Biochemist: The target is a bacterial DUF6894 domain-containing protein: MPRFFFHIRDGATLIEDPDGSELPDLAAAREEAAQGARFLLAEKLKAGEVLDGQRFEITSAEGVVLALLLFKDLVKLR

The starting binder is a nanobody: EVQLVESGGGLVQAGGSLRLSCVASGIDIAGKSLAWYRQPPGNERDWVATIKPSGTYYADSVKGRFTVSRDNAKNTLYLQMNSLEPEDTATYYCWDYKNDIWGQGTLVTVSS

Computed backbone of the complex, before any changes:
């Protein structure tokens, strides 16, 4: 199975995923990232922190950014 | 300041070819990682192609039809698009990963 890295970009800061995860395809990686982002957003909300400004950069073993997932896009507001 | 400016978009018939350009200023593109993304109407931006010092990489949907390259003397990134299909219709953006800078986009419309 291919390995995907879930790096977090916050402006100029990149928080790297050192290990990555083996997943069957990019669709699975997108879902994994979405669940992780929801968890992190919940923690930020509890702490009274700003929810905007972060994204996952779903990255291949070759260092290619295959997809972007903005954390705020997972927040459902009316 | 770092700027990326895309050009070369337009209307083309299916099966046709088009070459997009992305001119950089404020940075030297030599030896850097740069990418093309595209946003189909009503959809999210999708990865198309990446050029790195280590090589070139393509989304499965464009492999064999698209070629990314760069001309360091002109500080320009290119995307050669051959055998175009209606599904390639999108606004195409170049992206500088290190600085997180996007161009304004150039629209490509592929008619059947």

Structural biologist: All structures and binding effects here are computed estimates that experiments would have to confirm.

Biochemist: Numbering each chain sequentially, true or false: with D28→T, the nanobody binds less well than the starting design.

Structural biologist: True, it is predicted to bind less well. D28, in the binder's CDR1, has no lasting contact with the target, yet threonine leaves the complex without a reliable placement. The contacts don't explain why.

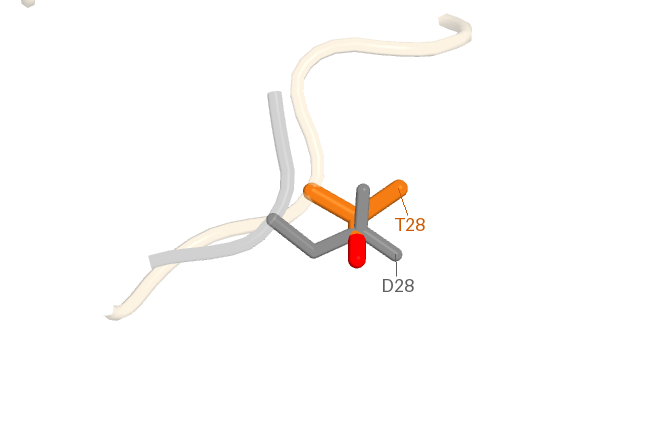
D28→T, with no target residue near enough to draw; close-ups show the old side chain in gray, the new in orange and target residues in blue. In every panel, a dashed line is a polar contact in that particular model; the text counts only contacts that most of the models share.

Biochemist: Does Y57→T improve or worsen binding?

Structural biologist: It worsens predicted binding greatly. Y57, in the binder's CDR2, rests against the target's E62 and V64, and with threonine no dependable arrangement emerges. A short side chain probably cannot cover that target loop as a broad ring does.

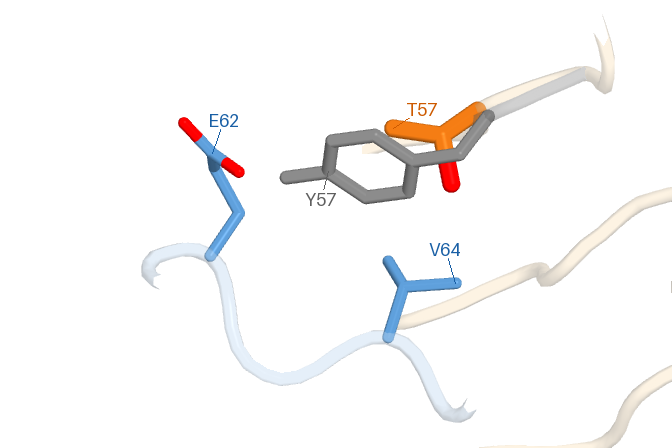
Y57→T beside target residues E62 and V64.

Biochemist: How would you rate T50→V?

Structural biologist: Very harmful, by prediction. T50, also in CDR2, only grazes the target's V64, and the valine variant has no convincing fit. Valine keeps the shape but trades a hydroxyl for a methyl, so the hydroxyl may matter, although no hydrogen bond to the target is evident.

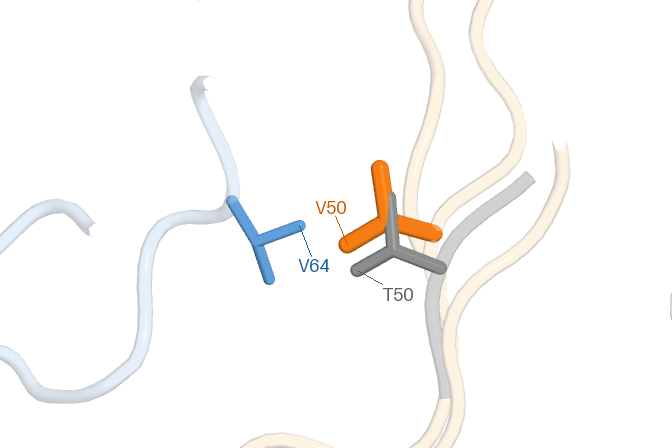
T50→V near the target's V64.

Biochemist: Weaker or stronger: the binder with Y57→L?

Structural biologist: Much weaker, as modelled. Tyrosine's contact with the target's E62 and V64 gives way to an uncertain placement. Leucine is larger and greasier than threonine and still falls short, suggesting that this spot needs tyrosine's flat ring, its reach or its polar tip.

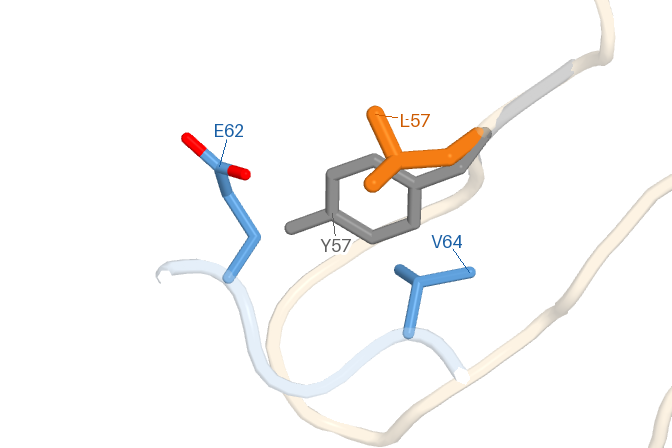
Y57→L laid onto the earlier design's pose, with target residues E62 and V64.

Biochemist: True or false: D100→Y leaves the binder behind the best design so far.

Structural biologist: True, far behind in predicted binding. D100, in CDR3, forms a salt bridge with the target's R55. Neutral, bulky tyrosine cannot supply that charge pairing, which may be why the binder finds no settled position.

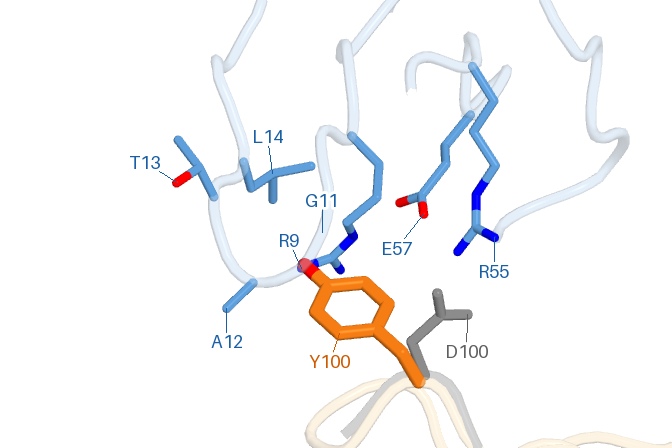
D100→Y laid onto the earlier design's pose, with target residues R9, G11, A12, T13, L14, R55 and E57.

Biochemist: Can you tell me whether W95→Y helps or hurts?

Structural biologist: It is expected to hurt badly. W95, in CDR3, lies against the target's V65, while the tyrosine variant cannot be placed reliably. Being aromatic seems insufficient; tryptophan's larger double ring probably covers this nonpolar patch better.

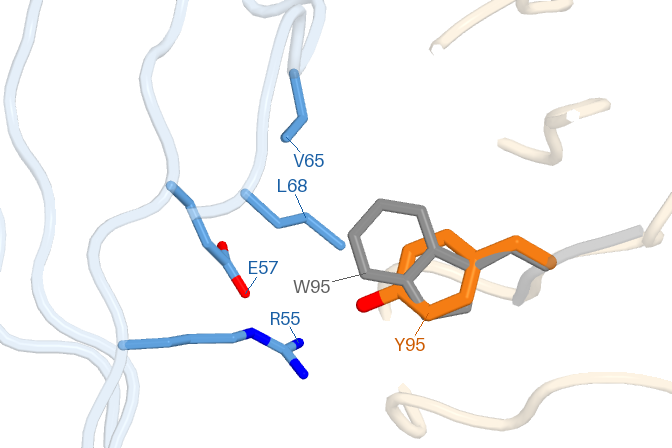
W95→Y laid onto the earlier design's pose, with target residues R55, E57, V65 and L68.

Biochemist: Rate G31→D as a modification.

Structural biologist: Beneficial, the predictions say, so it is carried forward. Neither residue at this CDR1 position touches the target steadily, but elsewhere the binder's D46 gains a salt bridge with the target's R30. Any effect is presumably indirect, perhaps because replacing flexible glycine restrains the loop.

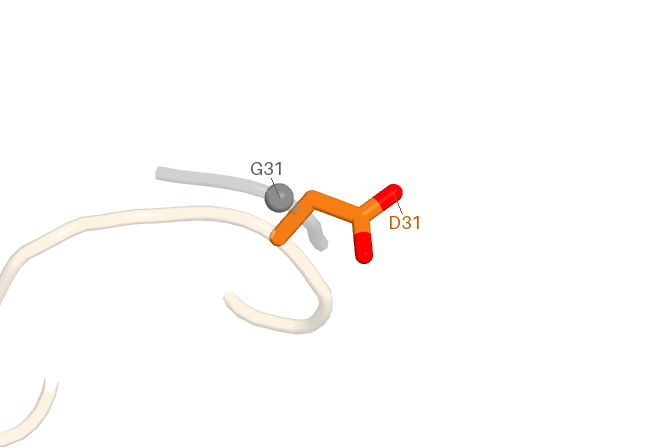
G31→D, with no target residue near enough to draw.

Biochemist: Building on that, is the binder weaker or stronger with T50→K?

Structural biologist: Far weaker, by prediction. In the best design so far, T50 sits against the target's V64; with lysine, the docking becomes doubtful. A long, charged side chain is probably a poor neighbour for that valine.

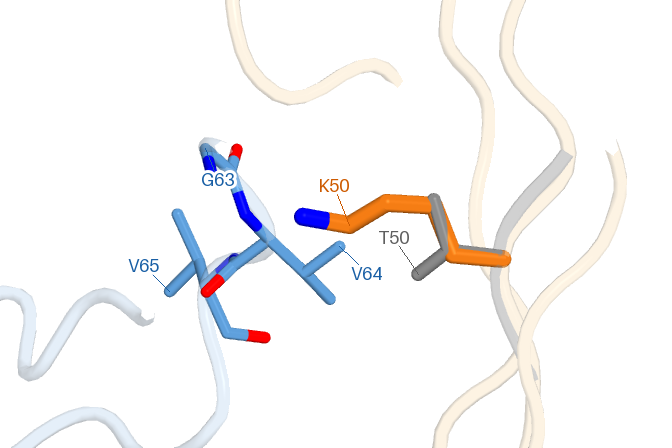
T50→K laid onto the earlier design's pose, with target residues G63, V64 and V65.

Biochemist: True or false: with W95→I, the binder no longer matches the best design so far.

Structural biologist: True, its computed binding is much poorer. W95 now meets both V65 and L68 of the target, and isoleucine yields no trustworthy complex. It is nonpolar too, but likely too small to span those residues.

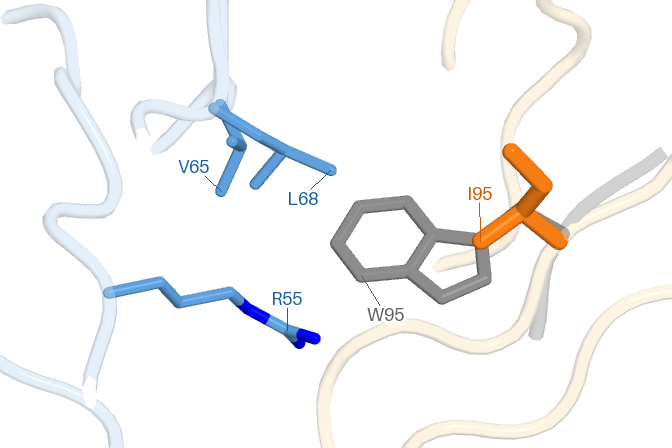
W95→I with target residues R55, V65 and L68.

Biochemist: Does Y97→F improve or worsen binding?

Structural biologist: It worsens it, as modelled. Y97, in CDR3, hydrogen-bonds to the target's R9 and E57 and leans on its V65. F97 has only a backbone hydrogen bond to R9. One reading is that a bulky ring is worth having here only when it carries a hydroxyl to bond with.

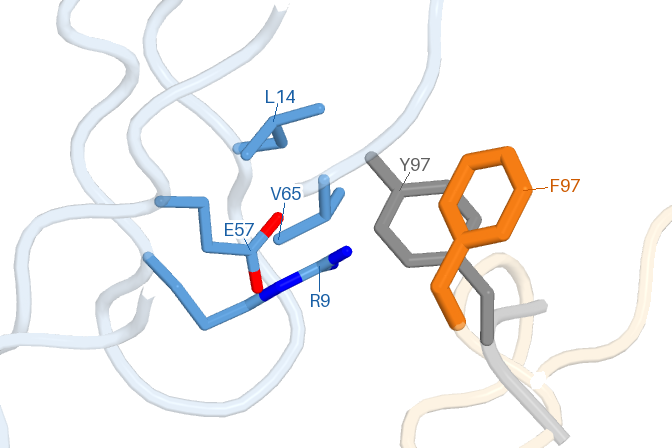
Y97→F with target residues R9, L14, E57 and V65.

Biochemist: What is your rating of D100→E?

Structural biologist: Severely harmful to predicted binding. D100 pairs with the target's R55, and although glutamate keeps the charge, no credible arrangement results. The extra methylene may put the carboxylate out of position, so length appears to matter.

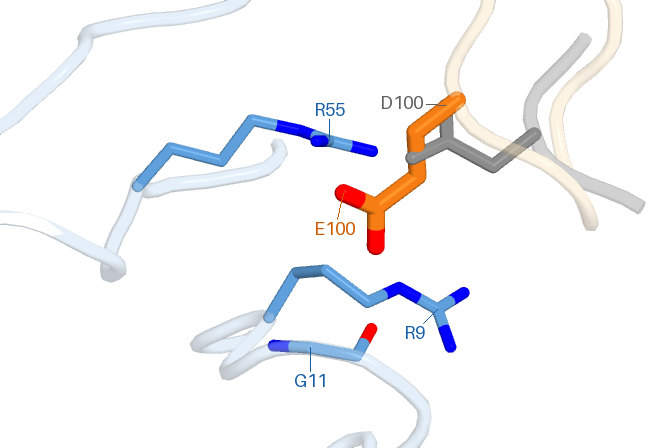
D100→E with target residues R9, G11 and R55.

Biochemist: Weaker or stronger with T50→M?

Structural biologist: Weaker, the predictions say. Like threonine, methionine contacts the target's V64. Elsewhere, the binder's Y37 gains contact with the target's L68, W95 with its E57, and Y97 a backbone hydrogen bond to its R9. Those gains don't explain the decline, though threonine's small, polar character may again be missed.

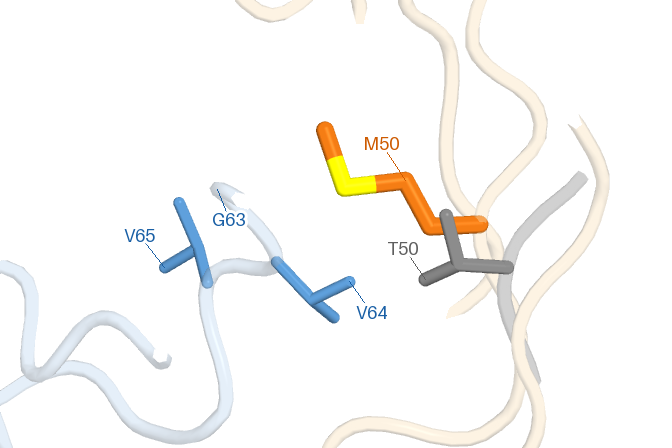
T50→M with target residues G63, V64 and V65.

Biochemist: True or false: with Y97→V, the binder falls short of the best design so far.

Structural biologist: False; it is predicted to bind better, and V97 stays alongside D31. Tyrosine's hydrogen bonds to the target's R9 and E57 and its contact with V65 give way to a backbone hydrogen bond to R9. The binder's Y37 gains contact with the target's L68, while the bridge from the binder's D46 to the target's R30 disappears. Phenylalanine makes the same backbone bond, so the difference may lie in valine's compactness or its preference for an extended backbone.

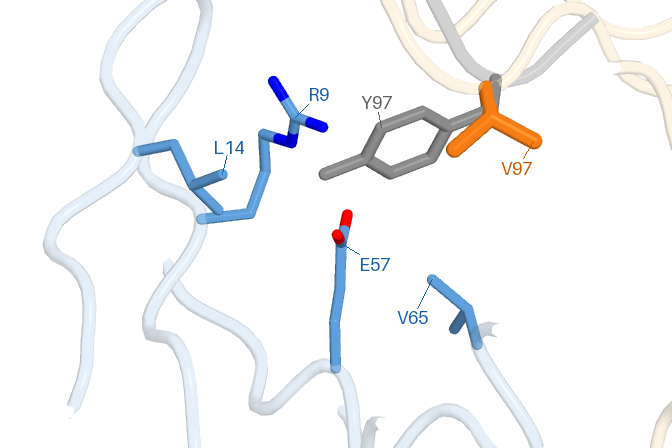
Y97→V with target residues R9, L14, E57 and V65.

Biochemist: Can you tell me whether S33→H improves or worsens binding?

Structural biologist: It improves computed binding and joins D31 and V97. S33, in CDR1, has no persistent target contact, whereas histidine just brushes the target's G63. The longer side chain may extend the interface toward that loop, but so light a touch is only a tentative explanation.

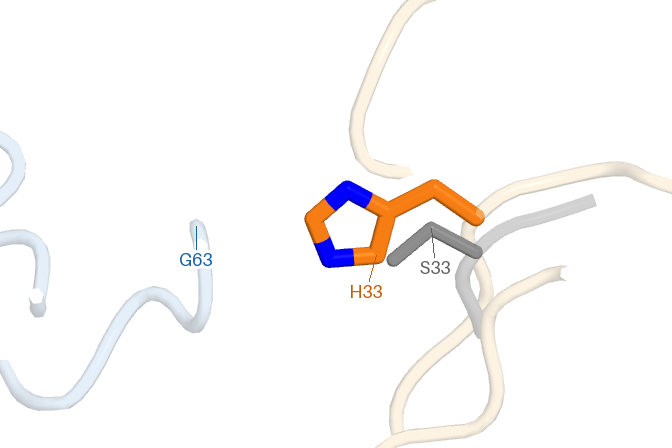
S33→H near the target's G63.

Biochemist: How do you rate K52→A?

Structural biologist: Very harmful, as modelled. K52, in CDR2, skims the target's E62, G63 and V64, and with alanine the binder's position becomes uncertain. Lysine's reach, or its positive charge near E62, may matter more than those faint contacts suggest.

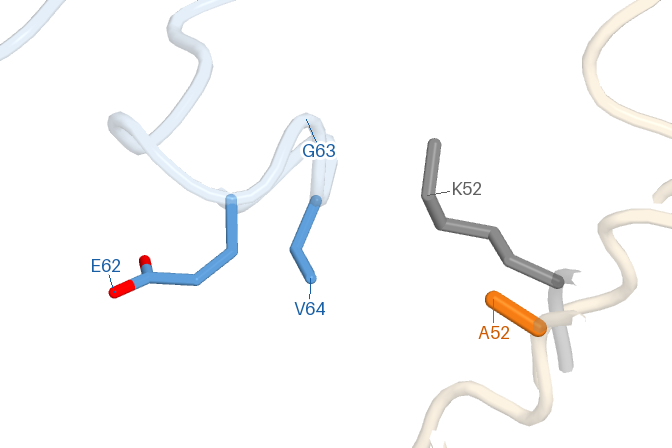
K52→A with target residues E62, G63 and V64.

Biochemist: Is the binder weaker or stronger with D100→L?

Structural biologist: It is expected to be much weaker. D100 now lies against the target's R9 and bridges to its R55, although the like-charged E57 is close. Leucine would remove that repulsion but also the salt bridge, and it gives no reliable fit. The attraction apparently outweighs the repulsion.

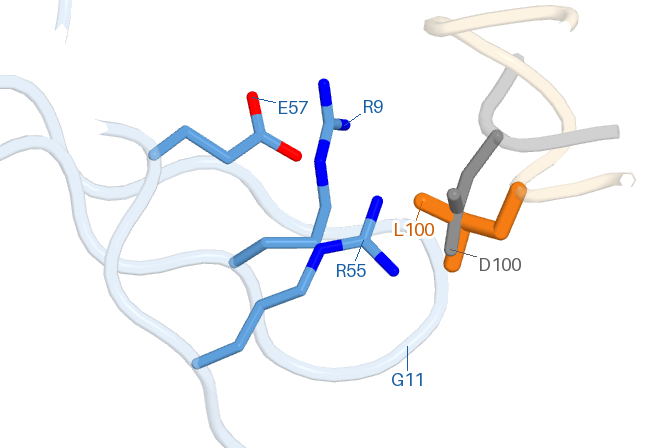
D100→L with target residues R9, G11, R55 and E57.

Biochemist: True or false: with D100→F, the binder binds less well than the best design so far.

Structural biologist: True, far less well by prediction. Aspartate's contacts with the target's R9 and R55 give way to an unresolved placement. Aromatic rings can stack on arginine, but this site seems to call for a short acid.

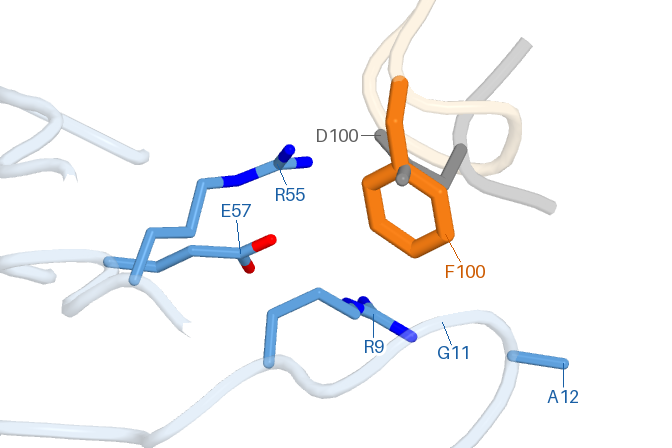
D100→F with target residues R9, G11, A12, R55 and E57.

Biochemist: Which design comes out best overall?

Structural biologist: The one carrying G31→D + S33→H + Y97→V. It is predicted to bind far better than the start, with moderate confidence in its interface: EVQLVESGGGLVQAGGSLRLSCVASGIDIADKHLAWYRQPPGNERDWVATIKPSGTYYADSVKGRFTVSRDNAKNTLYLQMNSLEPEDTATYYCWDVKNDIWGQGTLVTVSS

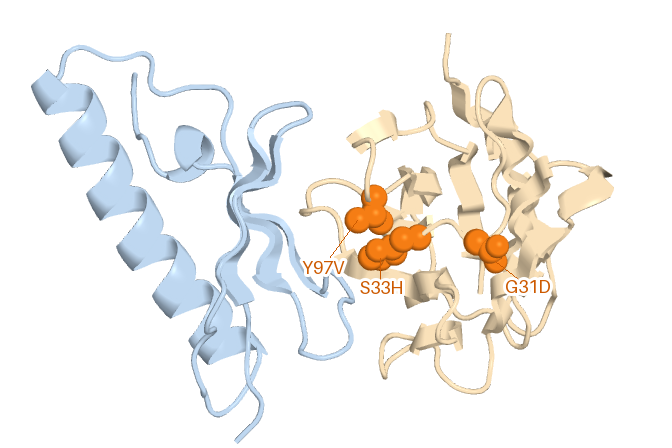
The final complex, with the target pale blue, the binder pale orange and side chains that differ from the start as orange spheres.

Biochemist: What does this target want from a binder?

Structural biologist: The predictions favor broad aromatic cover over its nonpolar stretch from V64 to L68. In the binder's framework, Y37 hydrogen-bonds to the target's V65 backbone and meets L68, W47 covers V64 and L66, and W102 meets L68, though none of these is varied here. From the CDRs, the predictions favor Y57 against the target's E62 and V64, small polar T50 against V64, and W95 across E57, V65 and L68.

On the charged side, they favor aspartate at binder position 100, paired with the target's R55, and compact valine at 97, where the backbone bonds to the target's R9, as does that of the binder's K98. At the binder's periphery, they favor D28, D31, H33 and K52, for less certain reasons.

They argue against shrinking the binder's K52, Y57 or W95, lengthening or neutralizing D100, and putting phenylalanine at 97. Even replacements that look conservative, such as T50→V and D100→E, carry a large predicted cost.